The starting design is a 124-residue nanobody against Csl4, a component of the archaeal exosome, and it has no reliably predicted position on that target. All structures and binding changes described here are computed predictions rather than observations.

Target sequence: MKQPGDVLASAMEYMPGKGVYEDNGELIAGVCGIVKEDTENMIISIEPSVSVPVEVKEGDKVFGKIQSVRDSMVSVEVLKVKGVKRSIGNYTVGTLHIAKMSKDFVSNIRELYQINDLIQATVIKAKPAIELTTSNGDDGVVYAKCDVTHDDLKIVDGKLWSEELRKVVNRKISKQYGKLQV

Starting binder: EVQLLESGGGEVQPGGSLRLSCAASGFTFSIYTMSWYRQAPGKQREWVSYISVLGTTKYAESVKGRFTISRDNAKNTLYLQMSSLRAEDTAVYYCAKNGGPRGPPSNEPTVAVWGQGTLVTVKP

A model of the two together, with the target as the first chain:
């Protein structure tokens, strides 16, 4: 069993196969798995010991974390494809543009999303880069904390409420809020 | 500096056994294919066996079933267990670190480093 970063062989002798990359004359494991050798062709590959990394595809529903908020978009770390038990194994980022956040007009992204919110989103493009939407009614924030108090936000009368501030806190709320299945 | 030091050679009767060792230093032993070669008096050096980075072994037809190559990566040591020895096995045996071409094997193999050799003599 090999871990990412393990040195497998000399690049002077072997070619890198699937799951293997070359760095400074050495062949390095790029994924966790079992090393496989093709001695006829001098190729070393990794067969993943866990499932092949989850591929994000157009139409998938995903769970992600808001990493940055800009005037016209947010970046989202994509963590998991809904309905797939394994998490996405490598750092994956998608873009959620303001025009794709809601069926209603959005003037200020910060009324819908804040950094570190967990969201459900739908993939509208996967290549060359991941583009997301939360326009449909199931998508939106599934877990959030208050920016000021850091307490978990609760749903009261269909809105997020901060008990400490005694205020409604604005988010685009998913129907799945508080029901996240890992 | 890469160094390979063979030992374990000697005289033996036909049908006997010997175990050769090769102590390796100066490189990361575990990521290279290691080989044994031999050279009988008046003959060209010939390949005997190799063991890959994953432990896959191959043998020349003349020694198949009689010789066993192995490696101990924790001790940086290559071994050749020889049994059922014959007079034609008399040779200087060399440990070799492969430095061969990337990709499929070629007719002109490149051995990066040779050991000094250890003499095996099978008495007539």
């Amino acid at each position: 069993m090999k871990q990412p970063g393990d040195v497998l062989a000399s690049a002077m002798e072997y070619m890198p196969g699937k799951g293997v990359y070359e760095d400074n004359g050495e062949l390095i494991a790029g994924v966790c798995g079992i090393v496989k050798e093709d001695t006829e062709n001098m190729i070393i590959s990794i067969e993943p010991s866990v499932s092949v990394p989850v591929e994000v595809k157009e139409g998938d529903k995903v769970f992600g974390k808001i990493q940055s908020v800009r005037d016209s978009m947010v970046s989202v770390e994509v963590l998991k494809v809904k309905g797939v038990k394994r998490s996405i194994g490598n750092y994956t980022v998608g873009t959620l543009h303001i025009a794709k956040m809601s069926k209603d007009f959005v003037s200020n992204i910060r009324e819908l999303y804040q950094i570190n919110d967990l969201i459900q989103a739908t993939v509208i493009k996967a290549k060359p880069a991941i583009e997301l939407t939360t326009s449909n009614g199931d998508d939106g924030v599934v877990y959030a904390k208050c920016d000021v108090t850091h307490d978990d936000l609760k749903i009261v009368d269909g809105k997020l409420w901060s008990e400490e501030l005694r205020k409604v806190v604005n988010r685009k709320i998913s129907k799945q809020y508080g029901k996240l299945q890992v | 500096e890469v160094q390979l030091l063979e030992s374990g050679g000697g005289e033996v009767q036909p049908g006997g056994s010997l175990r050769l060792s090769c102590a390796a230093s100066g490189f990361t032993f575990s990521i290279y294919t290691m080989s044994w070669y031999r050279q009988a008096p008046g003959k060209q050096r010939e390949w005997v066996s190799y063991i890959s980075v994953l432990g896959t072994t191959k043998y020349a037809e003349s020694v198949k079933g009689r010789f066993t190559i192995s490696r101990d990566n924790a001790k940086n040591t290559l071994y050749l267990q020889m049994s059922s020895l014959r007079a034609e096995d008399t040779a200087v045996y060399y440990c070799a670190k492969n430095g061969g071409p990337r990709g499929p094997p070629s007719n002109e193999p490149t051995v990066a480093v040779w050991g000094q050799g250890t003499l095996v003599t099978v008495k007539p």

Residues are numbered sequentially along each chain, without an antibody numbering scheme. Each candidate carries swaps in the binder's loops, CDR1 to CDR3, and is compared with its parent, the best design so far.

## Candidate 1: a swap in each loop

As a result of I31K, S52T and R102P, predicted affinity decreases. CDR1 gains a charge, CDR2 gains a methyl group, and CDR3 trades a flexible arginine for a rigid proline. Neither design docks convincingly, so contacts cannot explain the loss.

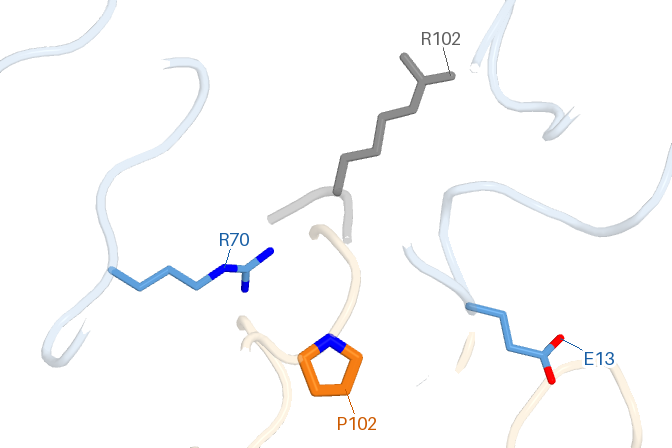
R102P near target Glu13 and Arg70, with the parent laid onto the new pose, the old side chain gray, the new one orange and target residues blue. The close-ups each come from a single predicted structure, whose polar contacts are dashed; the text follows the consensus of the predictions, so the two can differ.

## Candidate 2: isoleucine and arginine

Once T56I in CDR2 and P104R in CDR3 are made, the binder is expected to grip about as tightly as the parent. The nonpolar Ile56 rests against target Glu37 and Thr39, while the binder's Arg104 only grazes target Glu40, Asn41 and Met42. These contacts bring no clear advantage, and the starting design remains the parent.

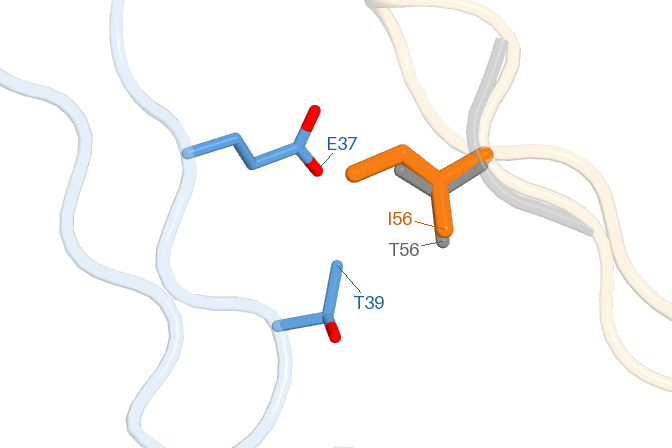
T56I beside target Glu37 and Thr39.

## Candidate 3: moving a charge

The model suggests that I31G, G100K and R102N loosen binding. CDR1 loses a hydrophobic side chain, and a positive charge shifts along CDR3. Without a dependable pose for either design, the cause stays open.

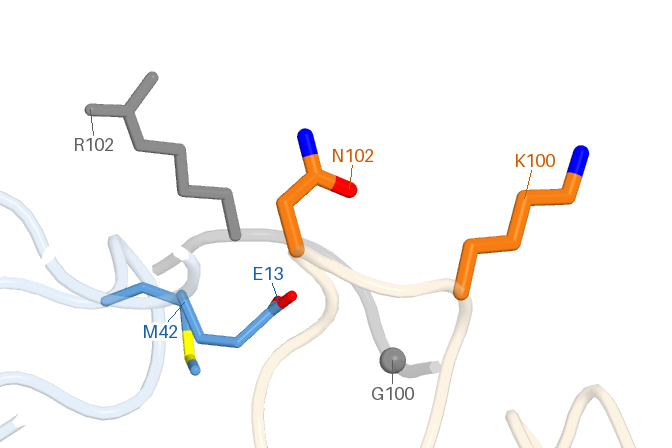
R102N and G100K with target Glu13 and Met42, the parent laid onto the new pose.

## Candidate 4: positions 32 and 53

As a result of Y32H in CDR1 and V53I in CDR2, predicted affinity increases. The binder now takes a defined pose, with Ile53 nestled against target Ala9, Tyr14 and Ile44. Isoleucine is one carbon larger than valine and plausibly fills this hydrophobic patch better. The binder's His32, smaller than the tyrosine it replaces, lightly brushes target Ser10 and Glu13. Neither swap can be credited alone, and both pass into the new parent.

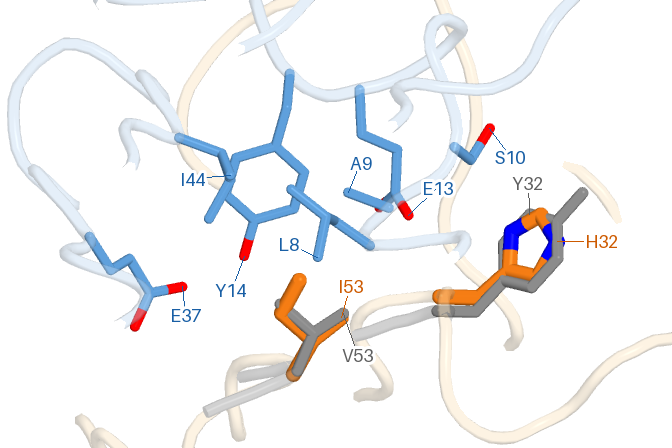
V53I and Y32H among target Ala9, Ser10, Glu13, Tyr14 and Ile44.

## Candidate 5: leucine and tyrosine

Once I53L and R102Y are made, the binder is predicted to grip far more loosely. In the parent, Arg102 forms a salt bridge with target Glu22 and hydrogen bonds with the target backbone at Ala11 and Met12. Tyrosine cannot supply that charge, while leucine changes the shape presented to the hydrophobic patch. Either could explain why this candidate has no settled pose.

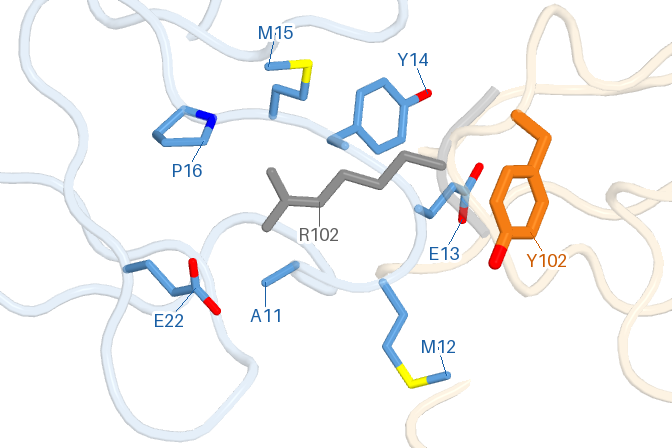
R102Y near target Ala11, Met12, Glu13, Met15 and Glu22.

## Candidate 6: two isoleucines

Modeling suggests that I31T and I53L greatly loosen binding. The parent's Ile31 lies along target Val7, Leu8 and Ala9, with a main-chain hydrogen bond to target Ser10. Threonine offers that stretch less nonpolar surface, but the accompanying Leu53 may also be responsible. The new pose is too uncertain to tell.

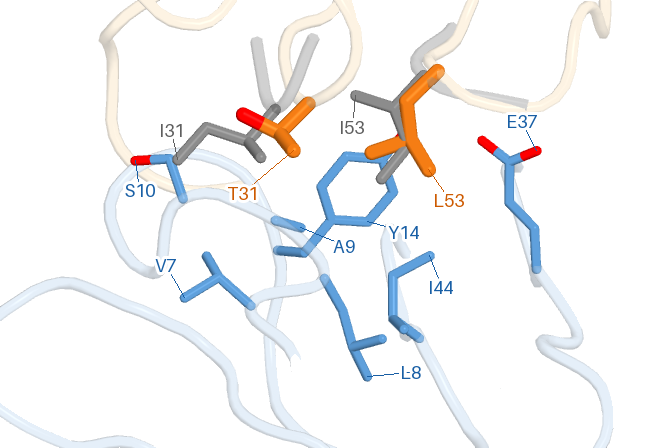
I31T and I53L with target Val7 to Ser10, Tyr14 and Ile44.

## Candidate 7: within CDR2

With S52L and L54K, predicted affinity falls sharply. The parent's Ser52 hydrogen bonds to target Glu37, and its Leu54 leans on target Val35 and Glu37. The swaps remove the bonding hydroxyl and put a charge where a nonpolar side chain meets the target strand. No reliable pose remains, so a nearby glutamate is no guarantee that adding lysine pays off.

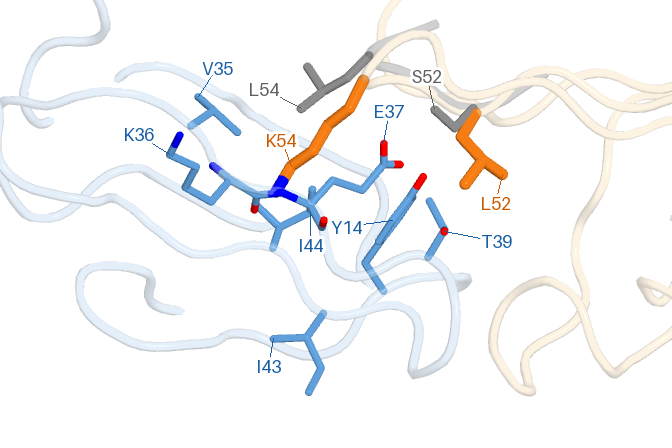
L54K and S52L near target Val35, Lys36 and Glu37, the candidate laid onto the parent's pose.

## Candidate 8: within CDR1

Once I31T and H32Y are made, the expected grip is far weaker than the parent's. The pose becomes uncertain even though the binder keeps Ile53, which shows that CDR1 matters too. Less hydrophobic contact at position 31, or a bulkier ring at 32, could be the cause.

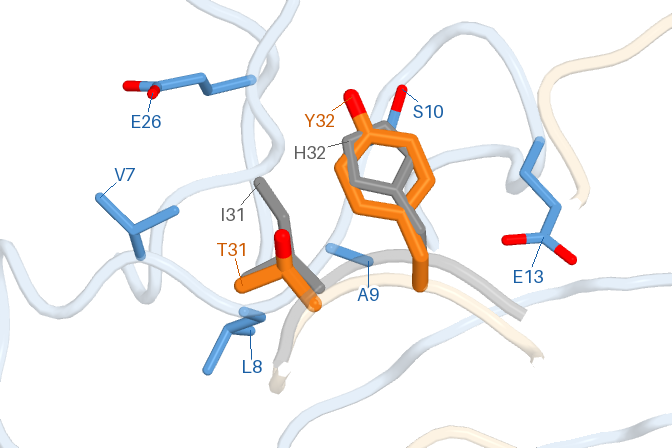
I31T and H32Y beside target Val7 to Ser10, Glu13 and Glu26.

## Candidate 9: side-chain isomers

The model suggests that I31L and I53L loosen binding. Leucine has the same atoms as isoleucine but branches one carbon farther from the backbone. The parent's packing around target Leu8, Ala9 and Tyr14 gives way to an unresolved pose, suggesting that shape matters beyond hydrophobicity at one or both positions.

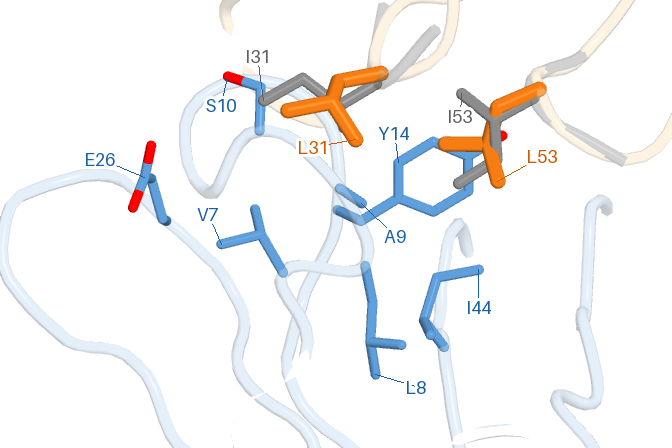
I31L and I53L with target Val7 to Ser10, Tyr14 and Ile44.

## Candidate 10: a threonine and two prolines

As a result of T33I, P101K and P109A, predicted affinity increases greatly. In CDR1, Ile33 gives up threonine's side-chain hydrogen bond to target Glu13, but keeps the backbone bond and the packing against target Glu13 and Tyr14. In CDR3, Lys101 only skims target Met12 and Ala109 makes no lasting contact, much like the prolines before them.

The surrounding interface shifts. Binder His32 now packs against and hydrogen bonds to target Glu13, and binder Ile53 gains a backbone hydrogen bond to target Tyr14. Meanwhile, the binder's Ile31 and Arg102 lose their main-chain bonds to target Ser10 and Met12, respectively. The more hydrophobic residue 33 may reseat the loops, or removing the prolines may relax CDR3. All three swaps are carried forward.

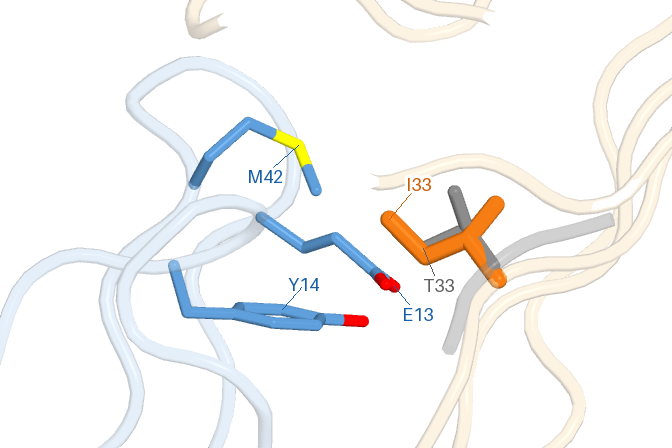
T33I beside target Glu13, Tyr14 and Met42.

## Candidate 11: revisiting 33 and 53

Once I33T and I53V restore the starting residues, the binder is predicted to hold far more loosely. Its Thr33 regains the side-chain bond to target Glu13 but stops packing there and on target Tyr14, while its shorter Val53 no longer reaches target Ile44. Binder His32 and Asn98 also lose contacts with target Glu13. The recovered hydrogen bond appears to be poor compensation for a close fit.

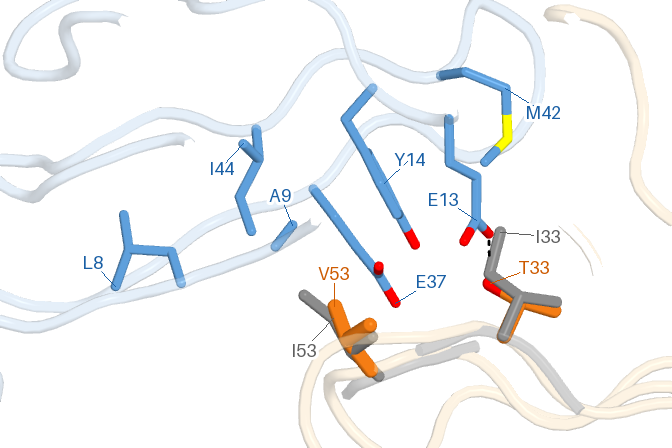
I53V and I33T among target Ala9, Glu13, Tyr14 and Ile44.

## Candidate 12: polar residues in CDR3

The modeled complex suggests that N107S and T110N tighten binding. Neither old residue touches the target consistently, and neither does Ser107. Asn110, however, hydrogen bonds to the backbone of target Met12, probably because its amide reaches farther than threonine's hydroxyl. This bond is a plausible source of the gain, which comes even as binder Ile53 loses contact with target Ala9. The swaps are not tested separately, and both join the parent.

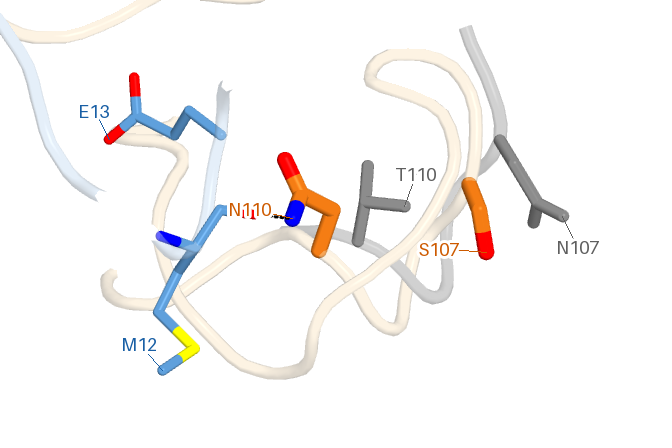
T110N and N107S with target Met12 and Glu13.

## Candidate 13: positions 32, 98 and 101

As a result of H32Y, N98M and K101G, computed affinity drops steeply. The parent's His32 and Asn98 both meet target Glu13, and larger replacements may crowd it. Glycine removes only a glancing contact with target Met12, but could make CDR3 more mobile. With no trustworthy pose, these explanations remain tentative.

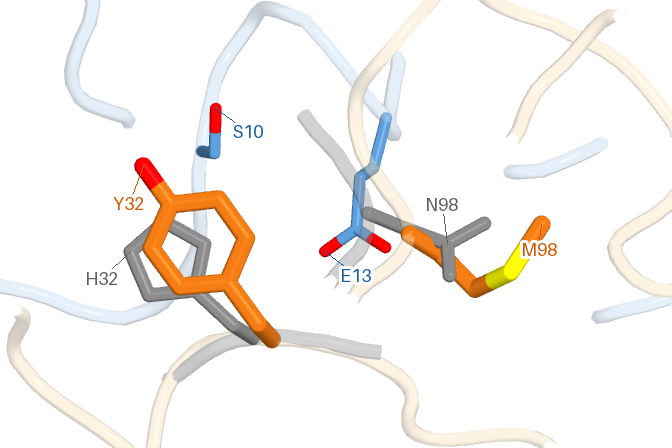
H32Y and N98M near target Ser10 and Glu13.

## Candidate 14: threonine and serine

Once S52T and R102S are made, the binder is expected to grip more loosely. Its Thr52 preserves the hydrogen bond to target Glu37 and adds packing there. Its short, neutral Ser102 loses arginine's contacts with target Ala11, Met12 and Glu22, making this the likelier cause. The hydrogen bonds from binder Ile53 and Asn110 also disappear, so the disturbance extends beyond the swapped residues.

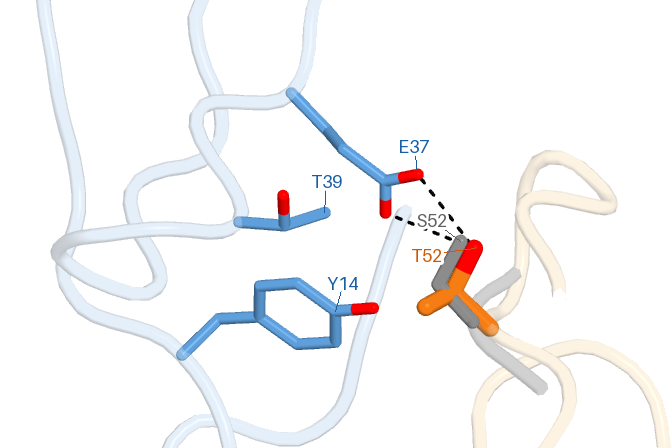
S52T beside target Tyr14, Glu37 and Thr39.

## Candidate 15: positions 33, 98 and 105

Modeling suggests that I33F, N98M and P105A greatly loosen binding. In the parent, Ile33 fits against target Glu13 and Tyr14, Asn98 against target Glu13, and Pro105 against target Met42. Phenylalanine and methionine may be too large for these sites, and alanine lacks proline's ring. The candidate cannot be placed with confidence, leaving each swap's share unknown.

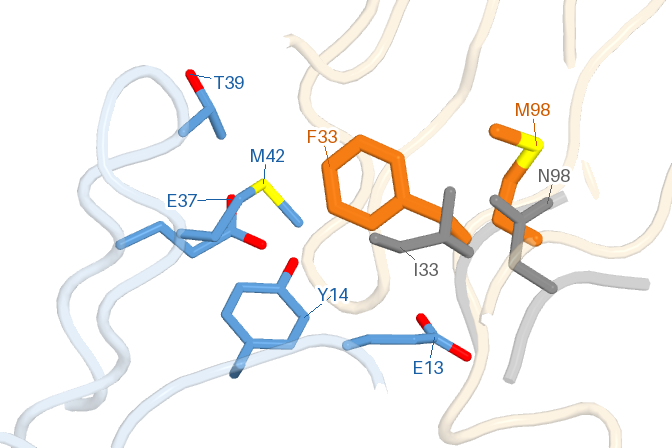
I33F and N98M with target Glu13, Tyr14 and Met42.

## Candidate 16: positions 31, 32 and 98

With I31N, H32Y and N98M, predicted affinity decreases greatly. The polar Asn31 only brushes target Val7 to Ser10, where isoleucine packs against target Leu8. Binder Tyr32 rests on target Ser10 without histidine's bond to target Glu13, which binder Met98 scarcely reaches. The binder's Asn110 bond is lost as well. Together, the swaps seem to undo much of the fit around the glutamate.

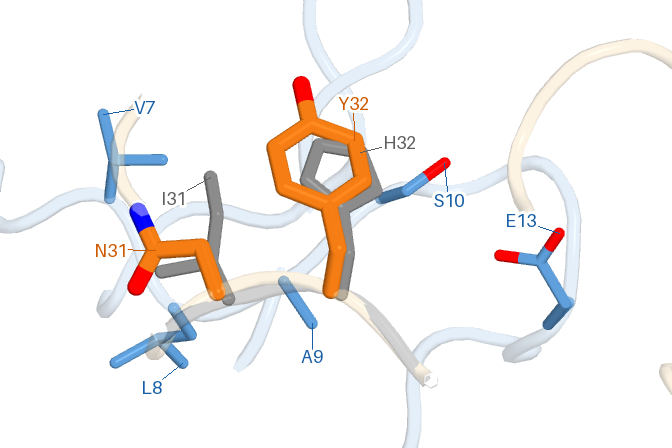
I31N and H32Y near target Val7 to Ser10 and Glu13.

## Candidate 17: valine and histidine

Once I53V and N98H are made, the predicted grip is far looser than the parent's. Binder Val53 keeps its contacts with target Tyr14 and picks up target Ala9, but again falls short of target Ile44. Binder His98 still packs against target Glu13, although binder Asn110 loses its bond to target Met12. The parallel with candidate 11 points toward valine's shorter reach, without excluding a cost from His98.

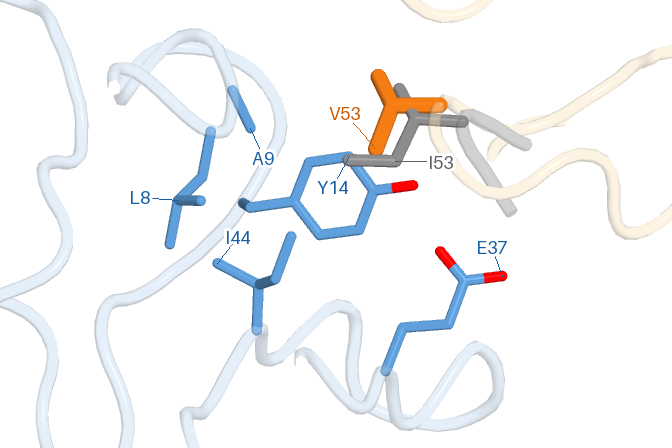
I53V among target Ala9, Tyr14 and Ile44.

## The final design

Candidate 12 is the best design overall, with far stronger predicted binding than the start and a confidently modeled interface. It carries Y32H, T33I, V53I, P101K, N107S, P109A and T110N.

Final binder: EVQLLESGGGEVQPGGSLRLSCAASGFTFSIHIMSWYRQAPGKQREWVSYISILGTTKYAESVKGRFTISRDNAKNTLYLQMSSLRAEDTAVYYCAKNGGKRGPPSSEANVAVWGQGTLVTVKP

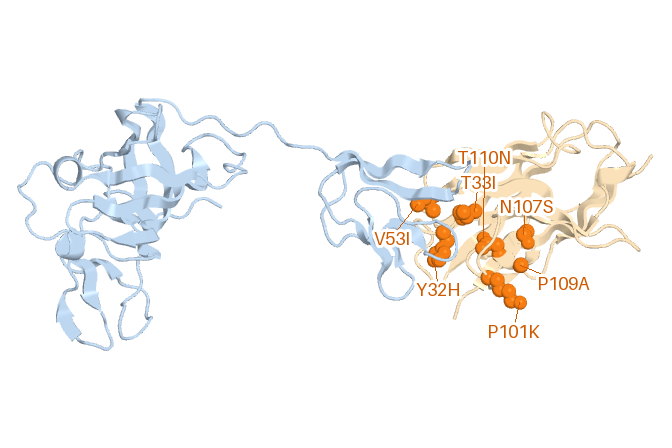
The final complex, with the target pale blue, the binder pale orange and side chains that differ from the start as orange spheres.

The predictions favor a binder that fits closely around target Glu13 and Tyr14. On the binder, this means a hydrogen-bonding histidine at 32, a compact asparagine at 98, and isoleucines at 33 and 53, the latter long enough to reach target Ile44. Another isoleucine at 31 covers target Leu8.

Around this center, the favored binder has a small hydroxyl side chain at 52 for target Glu37, arginine at 102 for target Glu22, and asparagine at 110 for the backbone of target Met12. Its Leu54 and Pro105 supply nonpolar contact with target Val35 and Met42, while its Thr56 hydrogen bonds to target Glu37 and its Lys58 forms a salt bridge with target Glu40.

The predictions disfavor combinations that replace binder Ile31 or Arg102, put leucine or valine at 53, enlarge residues 32, 33 or 98, or pair leucine at 52 with lysine at 54. Because every swap is tested alongside others, each single-position preference remains an inference.